# An antibody Fv against the ATP-cone domain of NrdR

The target was the ATP-cone domain of the transcriptional repressor NrdR from Pelotomaculum thermopropionicum: LIVVKKDGRREAFHRQKLLQGLIKACQKRPVSTEKLEAIVDGIERELRQTMEPEIKSQYIGELVMERLRKLDEVAYVRFASVYREFRDAES

The starting Fv, and the first working design, was: VH: QVQLQESGPGLVKPSQTLSLTCSFSGFSLSASDMEVGWIRQPSGKGLEWLAHIYRNDSKLYNPSLKSRLTISKDTSKNQVSLKITSVTAADTAVYFCARARFPIDGYDSWGQGTLVTVSS VL: DIQMTQSTSSLSASVGDRVTITCRASQSIYEALNWYQQKPGKAVKLLIYWANNLHSGVPSRFSGSGSGTDYTLTISSLQQEDFATYFCQQDLSQAETFGQGTKLEIK

Folding the sequences together gives this model.
């Protein structure tokens, strides 16, 4: 499974990289690391079910925001601010 | 250019309420991503985290002290306050305020600290 | 609560030495680990955040490493100004905790 970055670069999907991003957004928040691991598993499962060989990083970000919106407001805002700044800069 | 400064009473009697204020220069509390924590250090001992306040006014407290702690902010005065009720000699310490911001999250700017002594 | 243990309370070293300070968490903290430097009369400084990221303005002789429960701070060539007390801190959980500190002294 290949992730296509906004700048066109390609890298393999790494479960641990996604988990690290979620842990960063949820530092000091009432969201257990077990819950975050379950979210990563669910996202990975959804991506594999598309049967697509390549996935855009933007789509992964949308899946993360969808789950965070229901979990914790601070975590959602943290992730969304980085996601929106990166998208708007288009660099 | 970011500076934090603690202000406190110096001396407090047992059973009273300790009130501390953290004042900021070089940034505004209404700026996005800004979070503030309070940490204390008894003489010759380590650091003890007390409380943390987020931009959206969400608050965290040290669970062993949470019934005695209140953190609040006043964005119009650019200040964060900490109150500790029912103080004892165990509350004698240097008190620090410190800033954190995403994505660093560690406390990346600290005040110099203010000594508070609890004595009869 | 997650306990942070710095097994060495005091460490002696000479200028130019390579120094390693260790920190152990009572459970996995997923690299949510910061290192701080405290000197008498000076504000506490953040050195390392997220286990291995060097904070802006911190000399490159400082580095962090580790994962799971075991973390280290390394000073590759000790300088006179590096004699201080060093604290680790986890900020994964809502109850942030510090290690008890390691005092680095001149030999």
């Amino acid at each position: 499974l290949i992730v296509v970055k906004k700048d066109g670069r390609r890298e393999a999907f790494h479960r641990q990289k996604l988990l690290q991003g979620l842990i960063k957004a949820c530092q000091k928040r009432p969201v257990s690391t077990e819950k975050l691991e379950a979210i990563v598993d669910g996202i990975e499962r959804e991506l594999r079910q598309t049967m697509e060989p390549e996935i855009k990083s933007q789509y992964i970000g949308e899946l993360v925001m969808e789950r965070l919106r229901k979990l914790d407001e601070v975590a959602y805002v943290r992730f969304a601010s980085v996601y929106r700044e990166f998208r708007d800069a288009e660099s | 250019q970011v500076q934090l400064q603690e202000s406190g009473p110096g001396l407090v009697k047992p059973s009273q309420t300790l009130s501390l204020t953290c004042s900021f220069s070089g940034f505004s509390l209404s700026a996005s991503d800004m979070e503030v924590g309070w940490i204390r250090q008894p003489s010759g001992k380590g650091l003890e985290w007390l409380a943390h306040i987020y931009r959206n006014d969400s608050k965290l407290y040290n669970p062993s002290l949470k019934s005695r702690l209140t953190i609040s902010k006043d964005t119009s005065k650019n200040q964060v306050s900490l109150k500790i009720t029912s103080v004892t000699a165990a509350d004698t310490a240097v008190y620090f305020c410190a800033r954190a911001r995403f994505p660093i999250d560690g406390y990346d700017s600290w005040g110099q600290g203010t000594l508070v002594t609890v004595s009869s | 609560d997650i306990q942070m243990t710095q097994s060495t309370s005091s460490l002696s070293a000479s200028v130019g030495d390579r120094v390693t300070i260790t920190c152990r968490a009572s459970q996995s903290i997923y690299e949510a680990l910061n290192w701080y430097q405290q000197k008498p009369g000076k504000a506490v400084k953040l050195l390392i955040y997220w286990a291995n990221n060097l904070h802006s303005g911190v000399p490159s002789r400082f580095s962090g490493s580790g994962s799971g429960t075991d973390y280290t701070l390394t000073i590759s060539s000790l300088q006179q100004e590096d004699f201080a007390t060093y604290f680790c801190q986890q900020d994964l959980s809502q109850a942030e905790t510090f290690g008890q500190g390691t005092k680095l002294e001149i030999k």

The site centred on target loop residues Q27, K28, R29 and P30. Helices on either side contributed I23, K24, T33 and E37, and another helical stretch presented E73, V74, V77, R78 and V82. Numbering is sequential along each chain, with no antibody scheme. Binder residues are always marked heavy or light, and all others belong to the target.

Nothing was measured in the lab: the structures were predicted, and each effect was judged from a computed score for the interface.

## The light-chain edge and CDR-H2

Light Y30->I, in CDR-L1, was predicted to weaken binding greatly. The tyrosine had lain against target I23 and T33 and hydrogen-bonded to E37. A short, branched side chain probably could not cover that surface in the same way, although the variant's placement was too uncertain to show this.

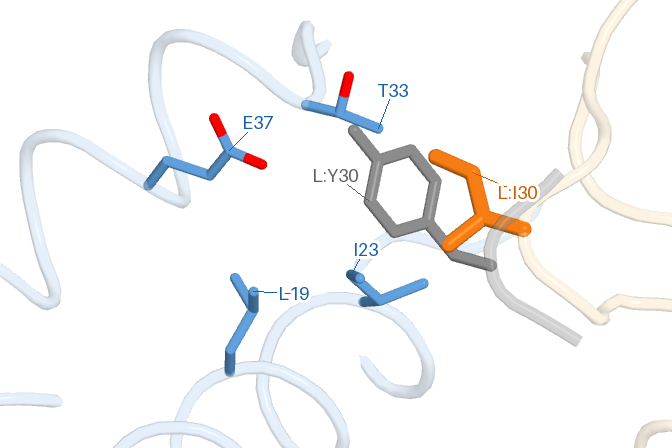
Light Y30->I near target I23, T33 and E37, with the old side chain gray, the new one orange and target residues blue. Throughout, dashed lines are the polar contacts of just the one model drawn; the text follows the consensus of the predictions, so the two can differ.

Heavy N56->D in CDR-H2, together with light A32->V in CDR-L1, came out ahead in the prediction and gave the new working design. Heavy N56 had hydrogen-bonded to target E73, whereas the aspartate only grazed V74. Light A32 had scarcely reached target Q27, and the valine rested against it. The fuller packing looked the likelier benefit, but neither mutation was tested alone.

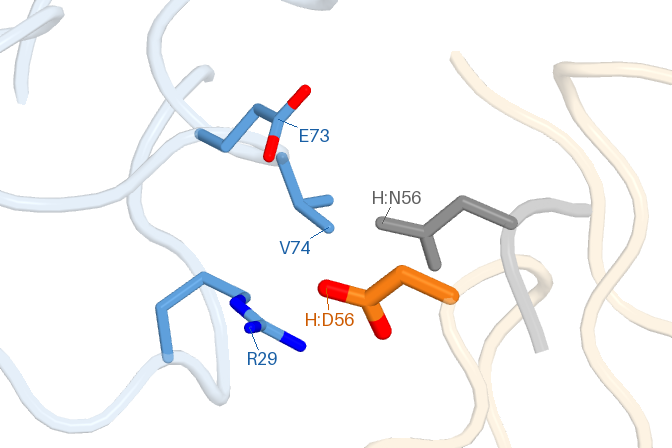
Heavy N56->D with target R29, E73 and V74.

Light Y30->L was far inferior by the score and was dropped. No reliable model of the complex emerged. Leucine is hydrophobic, but it lacks both the flat ring that had covered target I23 and T33 and the hydroxyl for E37, so hydrophobicity alone seemed insufficient here.

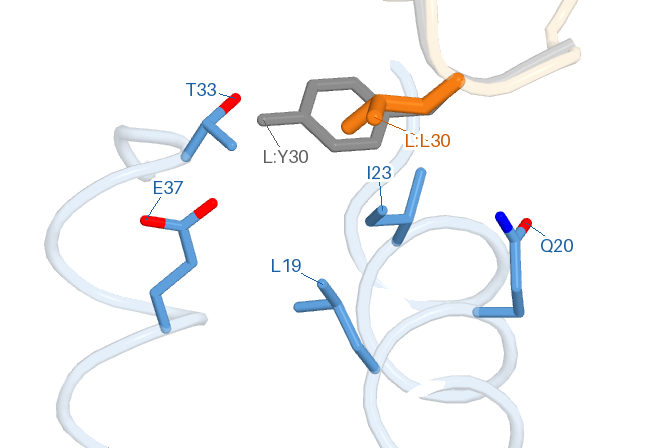
Light Y30->L beside target I23, T33 and E37.

## CDR-H3 and the light-chain loops

Heavy F102->Y in CDR-H3, combined with light D91->M in CDR-L3, was predicted to bind worse, and neither was kept. The tyrosine held on to target R78 and V82 but lost K24. The methionine made a backbone hydrogen bond with target Q27 but gave up the aspartate's packing against K28, along with a negative charge suited to that lysine. Heavy D105 also lost its contacts with Q27 and R78. New packing elsewhere evidently did not compensate, and the cost could not be assigned to either mutation.

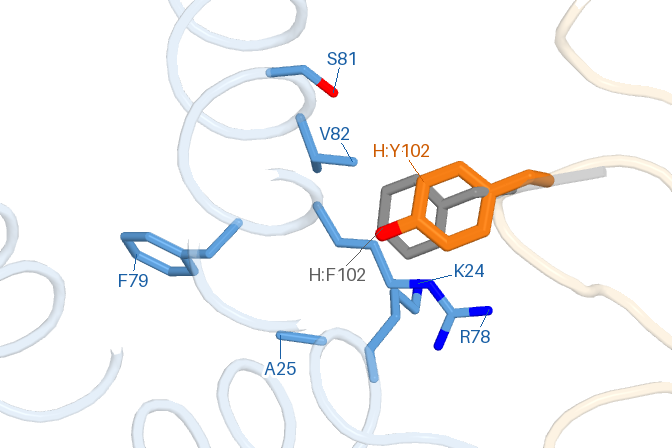
Heavy F102->Y among target K24, A25, R78 and V82.

Light V32->K came out behind in the prediction, so the valine stayed. The lysine still met target Q27 and also reached I23. Heavy H52 and heavy D105 gained hydrogen bonds to the target loop, while light D91 lost its bond to Q27. Placing a positive charge against hydrophobic I23, near an already basic loop, may have cost more than the extra reach returned.

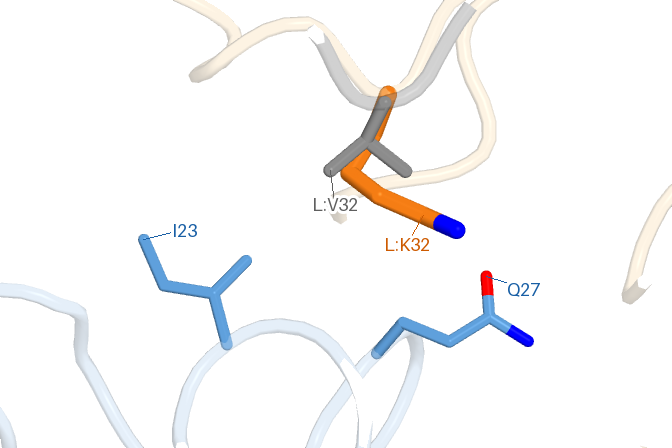
Light V32->K next to target I23 and Q27.

Light Y30->W with light S93->Y, the latter in CDR-L3, was predicted to bind much worse and was set aside. Light Y30 had engaged target I23, T33 and E37, while the serine had only brushed K28. The variant could not be placed with confidence. Tryptophan may have fitted the tyrosine's site poorly, but the added bulk at light 93 could also have been responsible.

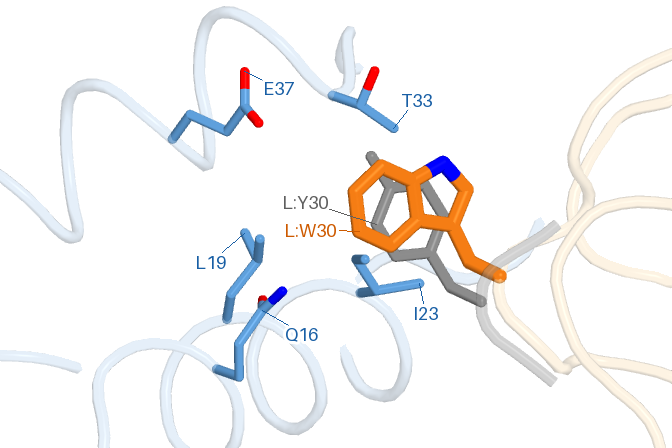
Light Y30->W near target L19, I23, T33 and E37.

Heavy F102->L was predicted to weaken binding, and the phenylalanine was retained. Its ring had spanned target K24, R78 and V82, whereas leucine reached only R78. Light D91 gained a salt bridge to K28, but apparently that did not replace a broad ring bridging two target helices.

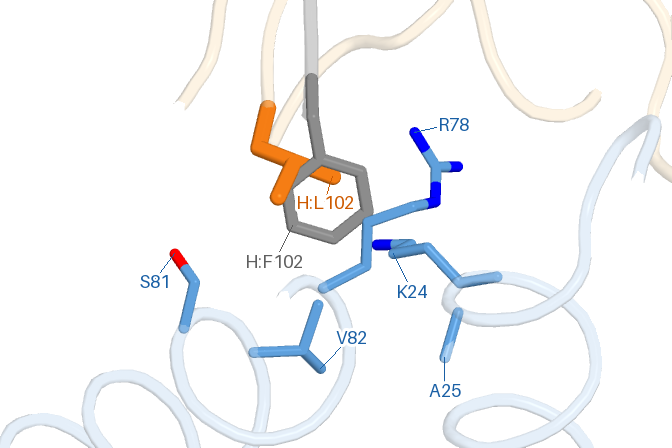
Heavy F102->L with target K24, R78 and V82.

## CDR-L3 along the target loop

Light S93->R was inferior by the score and was not carried forward. Where the serine had made glancing contact with target K28, the arginine hydrogen-bonded to T33, and other binder residues gained contacts with K28. However, light Q94 came away from R29 and P30, which suggested that lying closely along the loop mattered more than the added polar bonds.

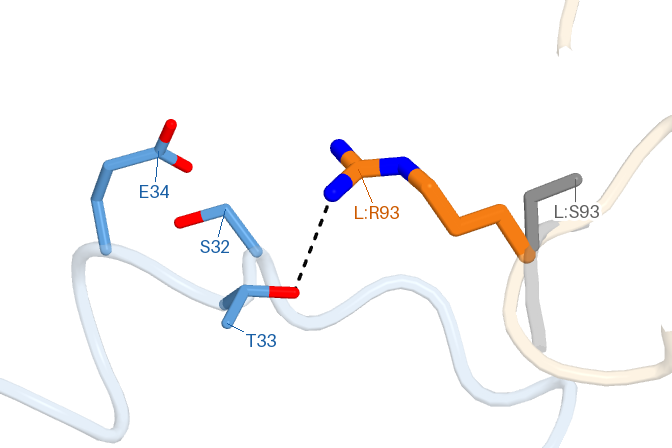
Light S93->R beside target S32, T33 and E34.

Light L92->S was predicted to bind worse than the working design. The leucine had rested against target T33 while its backbone hydrogen-bonded to the backbone of K28. Serine could in principle make the same bond, so the missing hydrophobic bulk was a plausible cause, but the modelled complex was too uncertain to tell.

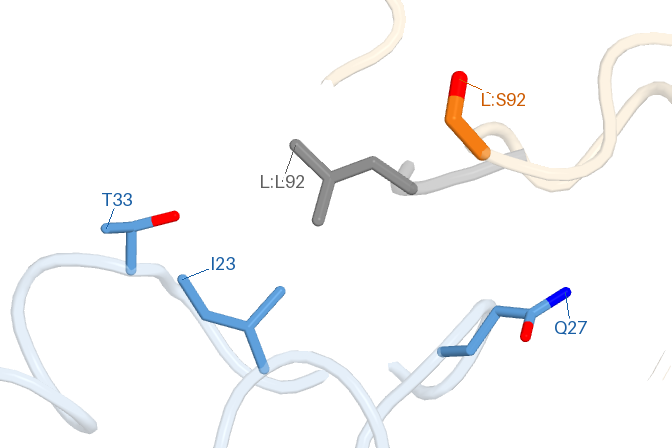
Light L92->S near target I23, Q27 and T33.

Light L92->F also fell behind in the prediction, leaving leucine in place. The ring lay against target I23 instead of T33, and the backbone bond to K28 disappeared. Light Y30 lost its bond to E37, and light Q94 its contact with R29. With both a smaller and a larger residue faring worse, leucine seemed to have the size and shape to keep the two backbones aligned.

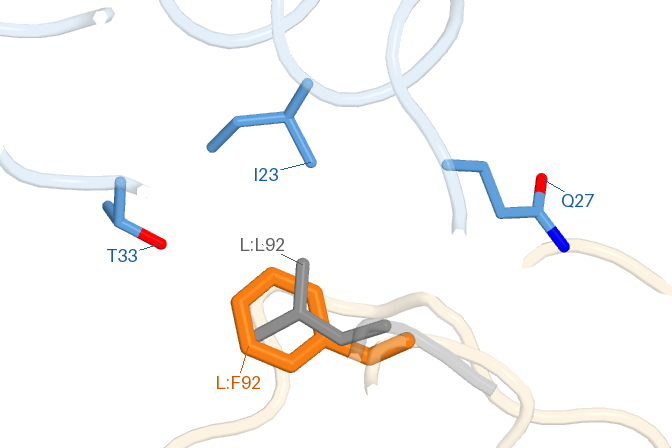
Light L92->F with target I23, Q27 and T33.

## The heavy-chain side of the interface

Heavy R55->W, in CDR-H2, was predicted to strengthen binding and joined the working design. The arginine had made no lasting contact with the target, whereas the tryptophan settled against V77. Heavy E35 gained a salt bridge to K28, although heavy D56 now sat near the like-charged E73. Covering a hydrophobic patch of helix probably outweighed that repulsion.

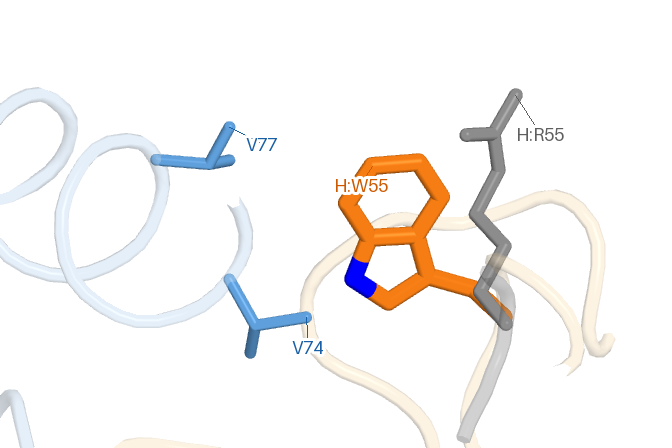
Heavy R55->W beside target V74 and V77.

Heavy D105->G, in CDR-H3, was superior by the score and was carried forward too. The aspartate had touched target Q27 and formed a salt bridge with R78, and the glycine made no consistent contact. Elsewhere, heavy H52 gained a hydrogen bond to K28, heavy Y54 bonded to that residue's backbone, and heavy F102 reached A25. Against this, heavy E35 lost its bridge to K28, light Y30 its bond to E37, and light W50 its contact with I23. A smaller, more flexible residue may have let the neighbouring loops settle better, with heavy E35 still there to pair with R78.

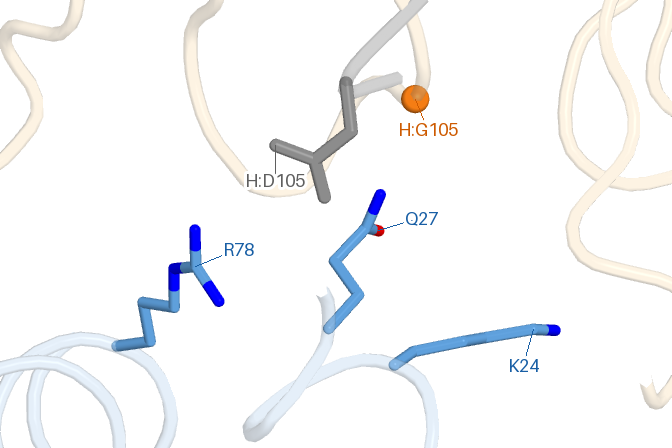
Heavy D105->G among target K24, Q27 and R78.

Heavy F102->Q came out behind in the prediction and was discarded. The ring had been lying against target K24, A25 and R78, and glutamine kept only R78. Light W50 also lost its hydrogen bond to Q27, although other contacts returned, including the bond from light Y30 to E37. A flexible polar side chain appeared to be a poor substitute for the ring's nonpolar face.

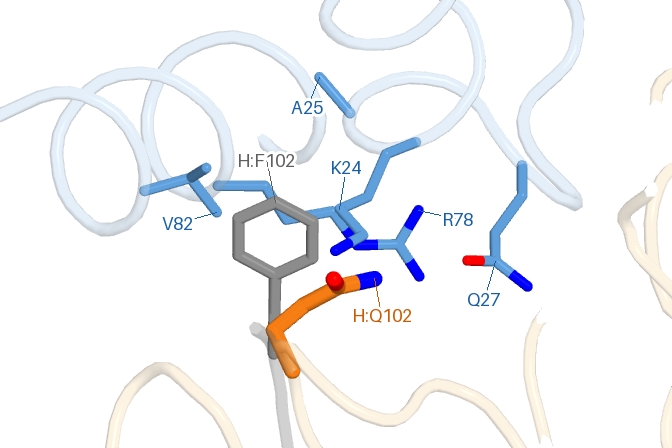
Heavy F102->Q near target K24, A25, Q27 and R78.

Heavy F102->L paired with light Y30->G was predicted to weaken binding, so the working design stood. The leucine met target V77, R78 and S81 but left K24 and A25. The glycine abandoned I23 and T33 and only skimmed Q20. Heavy W55 lost V77, and the hydrogen bond to the K28 backbone passed from heavy Y54 to light Q94. Both missing rings could have contributed, but the glycine's share was not isolated.

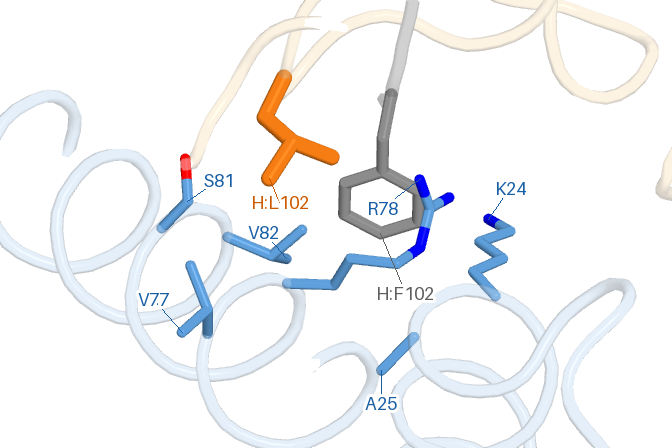
Heavy F102->L with target K24, A25, V77, R78 and S81.

Heavy S58->Y, in CDR-H2, came out about level in the prediction, and the serine was kept. The mutation exchanged a hydrogen bond to target R29 for packing against the same residue. The light chain gained contacts with K28, T33 and E37, while heavy W55 lost one with E73. These changes seemed roughly to cancel.

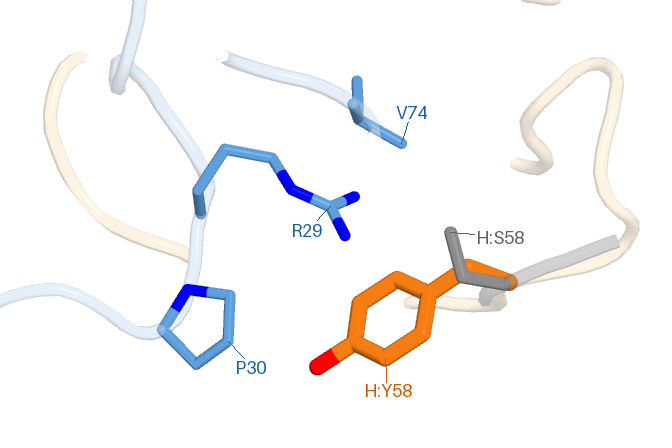
Heavy S58->Y beside target R29, P30 and V74.

## The whole interface

The best design carried heavy R55->W, heavy N56->D, heavy D105->G and light A32->V, and was predicted to bind far better than the start. Its sequence was: VH: QVQLQESGPGLVKPSQTLSLTCSFSGFSLSASDMEVGWIRQPSGKGLEWLAHIYWDDSKLYNPSLKSRLTISKDTSKNQVSLKITSVTAADTAVYFCARARFPIGGYDSWGQGTLVTVSS VL: DIQMTQSTSSLSASVGDRVTITCRASQSIYEVLNWYQQKPGKAVKLLIYWANNLHSGVPSRFSGSGSGTDYTLTISSLQQEDFATYFCQQDLSQAETFGQGTKLEIK

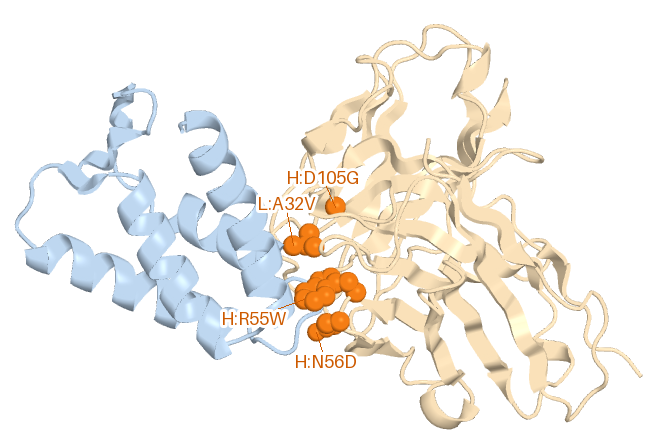
The final complex, with the target pale blue, the binder pale orange and side chains that differ from the start as orange spheres.

The predictions favored a binder that surrounded target Q27 to P30 with acidic and hydrogen-bonding groups. Light E96 paired with K28, light D91 and light W50 bonded to Q27, and heavy H52 and heavy Y54 bonded to K28. Light Q94 lay along the loop, while heavy E35 paired with R78 nearby. Most of these roles were read from the models and not tested individually.

Around that polar centre, the predictions favored closely fitting nonpolar surfaces: tyrosine at light 30 over I23 and T33, phenylalanine at heavy 102 between K24 and R78, tryptophan at heavy 55 over V74 and V77, and leucine at light 92 where the backbones met. Glycine was preferred to aspartate at heavy 105, and valine to lysine at light 32, while heavy 58 accepted either serine or tyrosine.

They disfavored replacing light Y30 or heavy F102, even with another hydrophobic residue, resizing light L92, and adding long basic side chains at light 32 or light 93. An extra hydrogen bond or salt bridge was by itself a poor guide to predicted binding.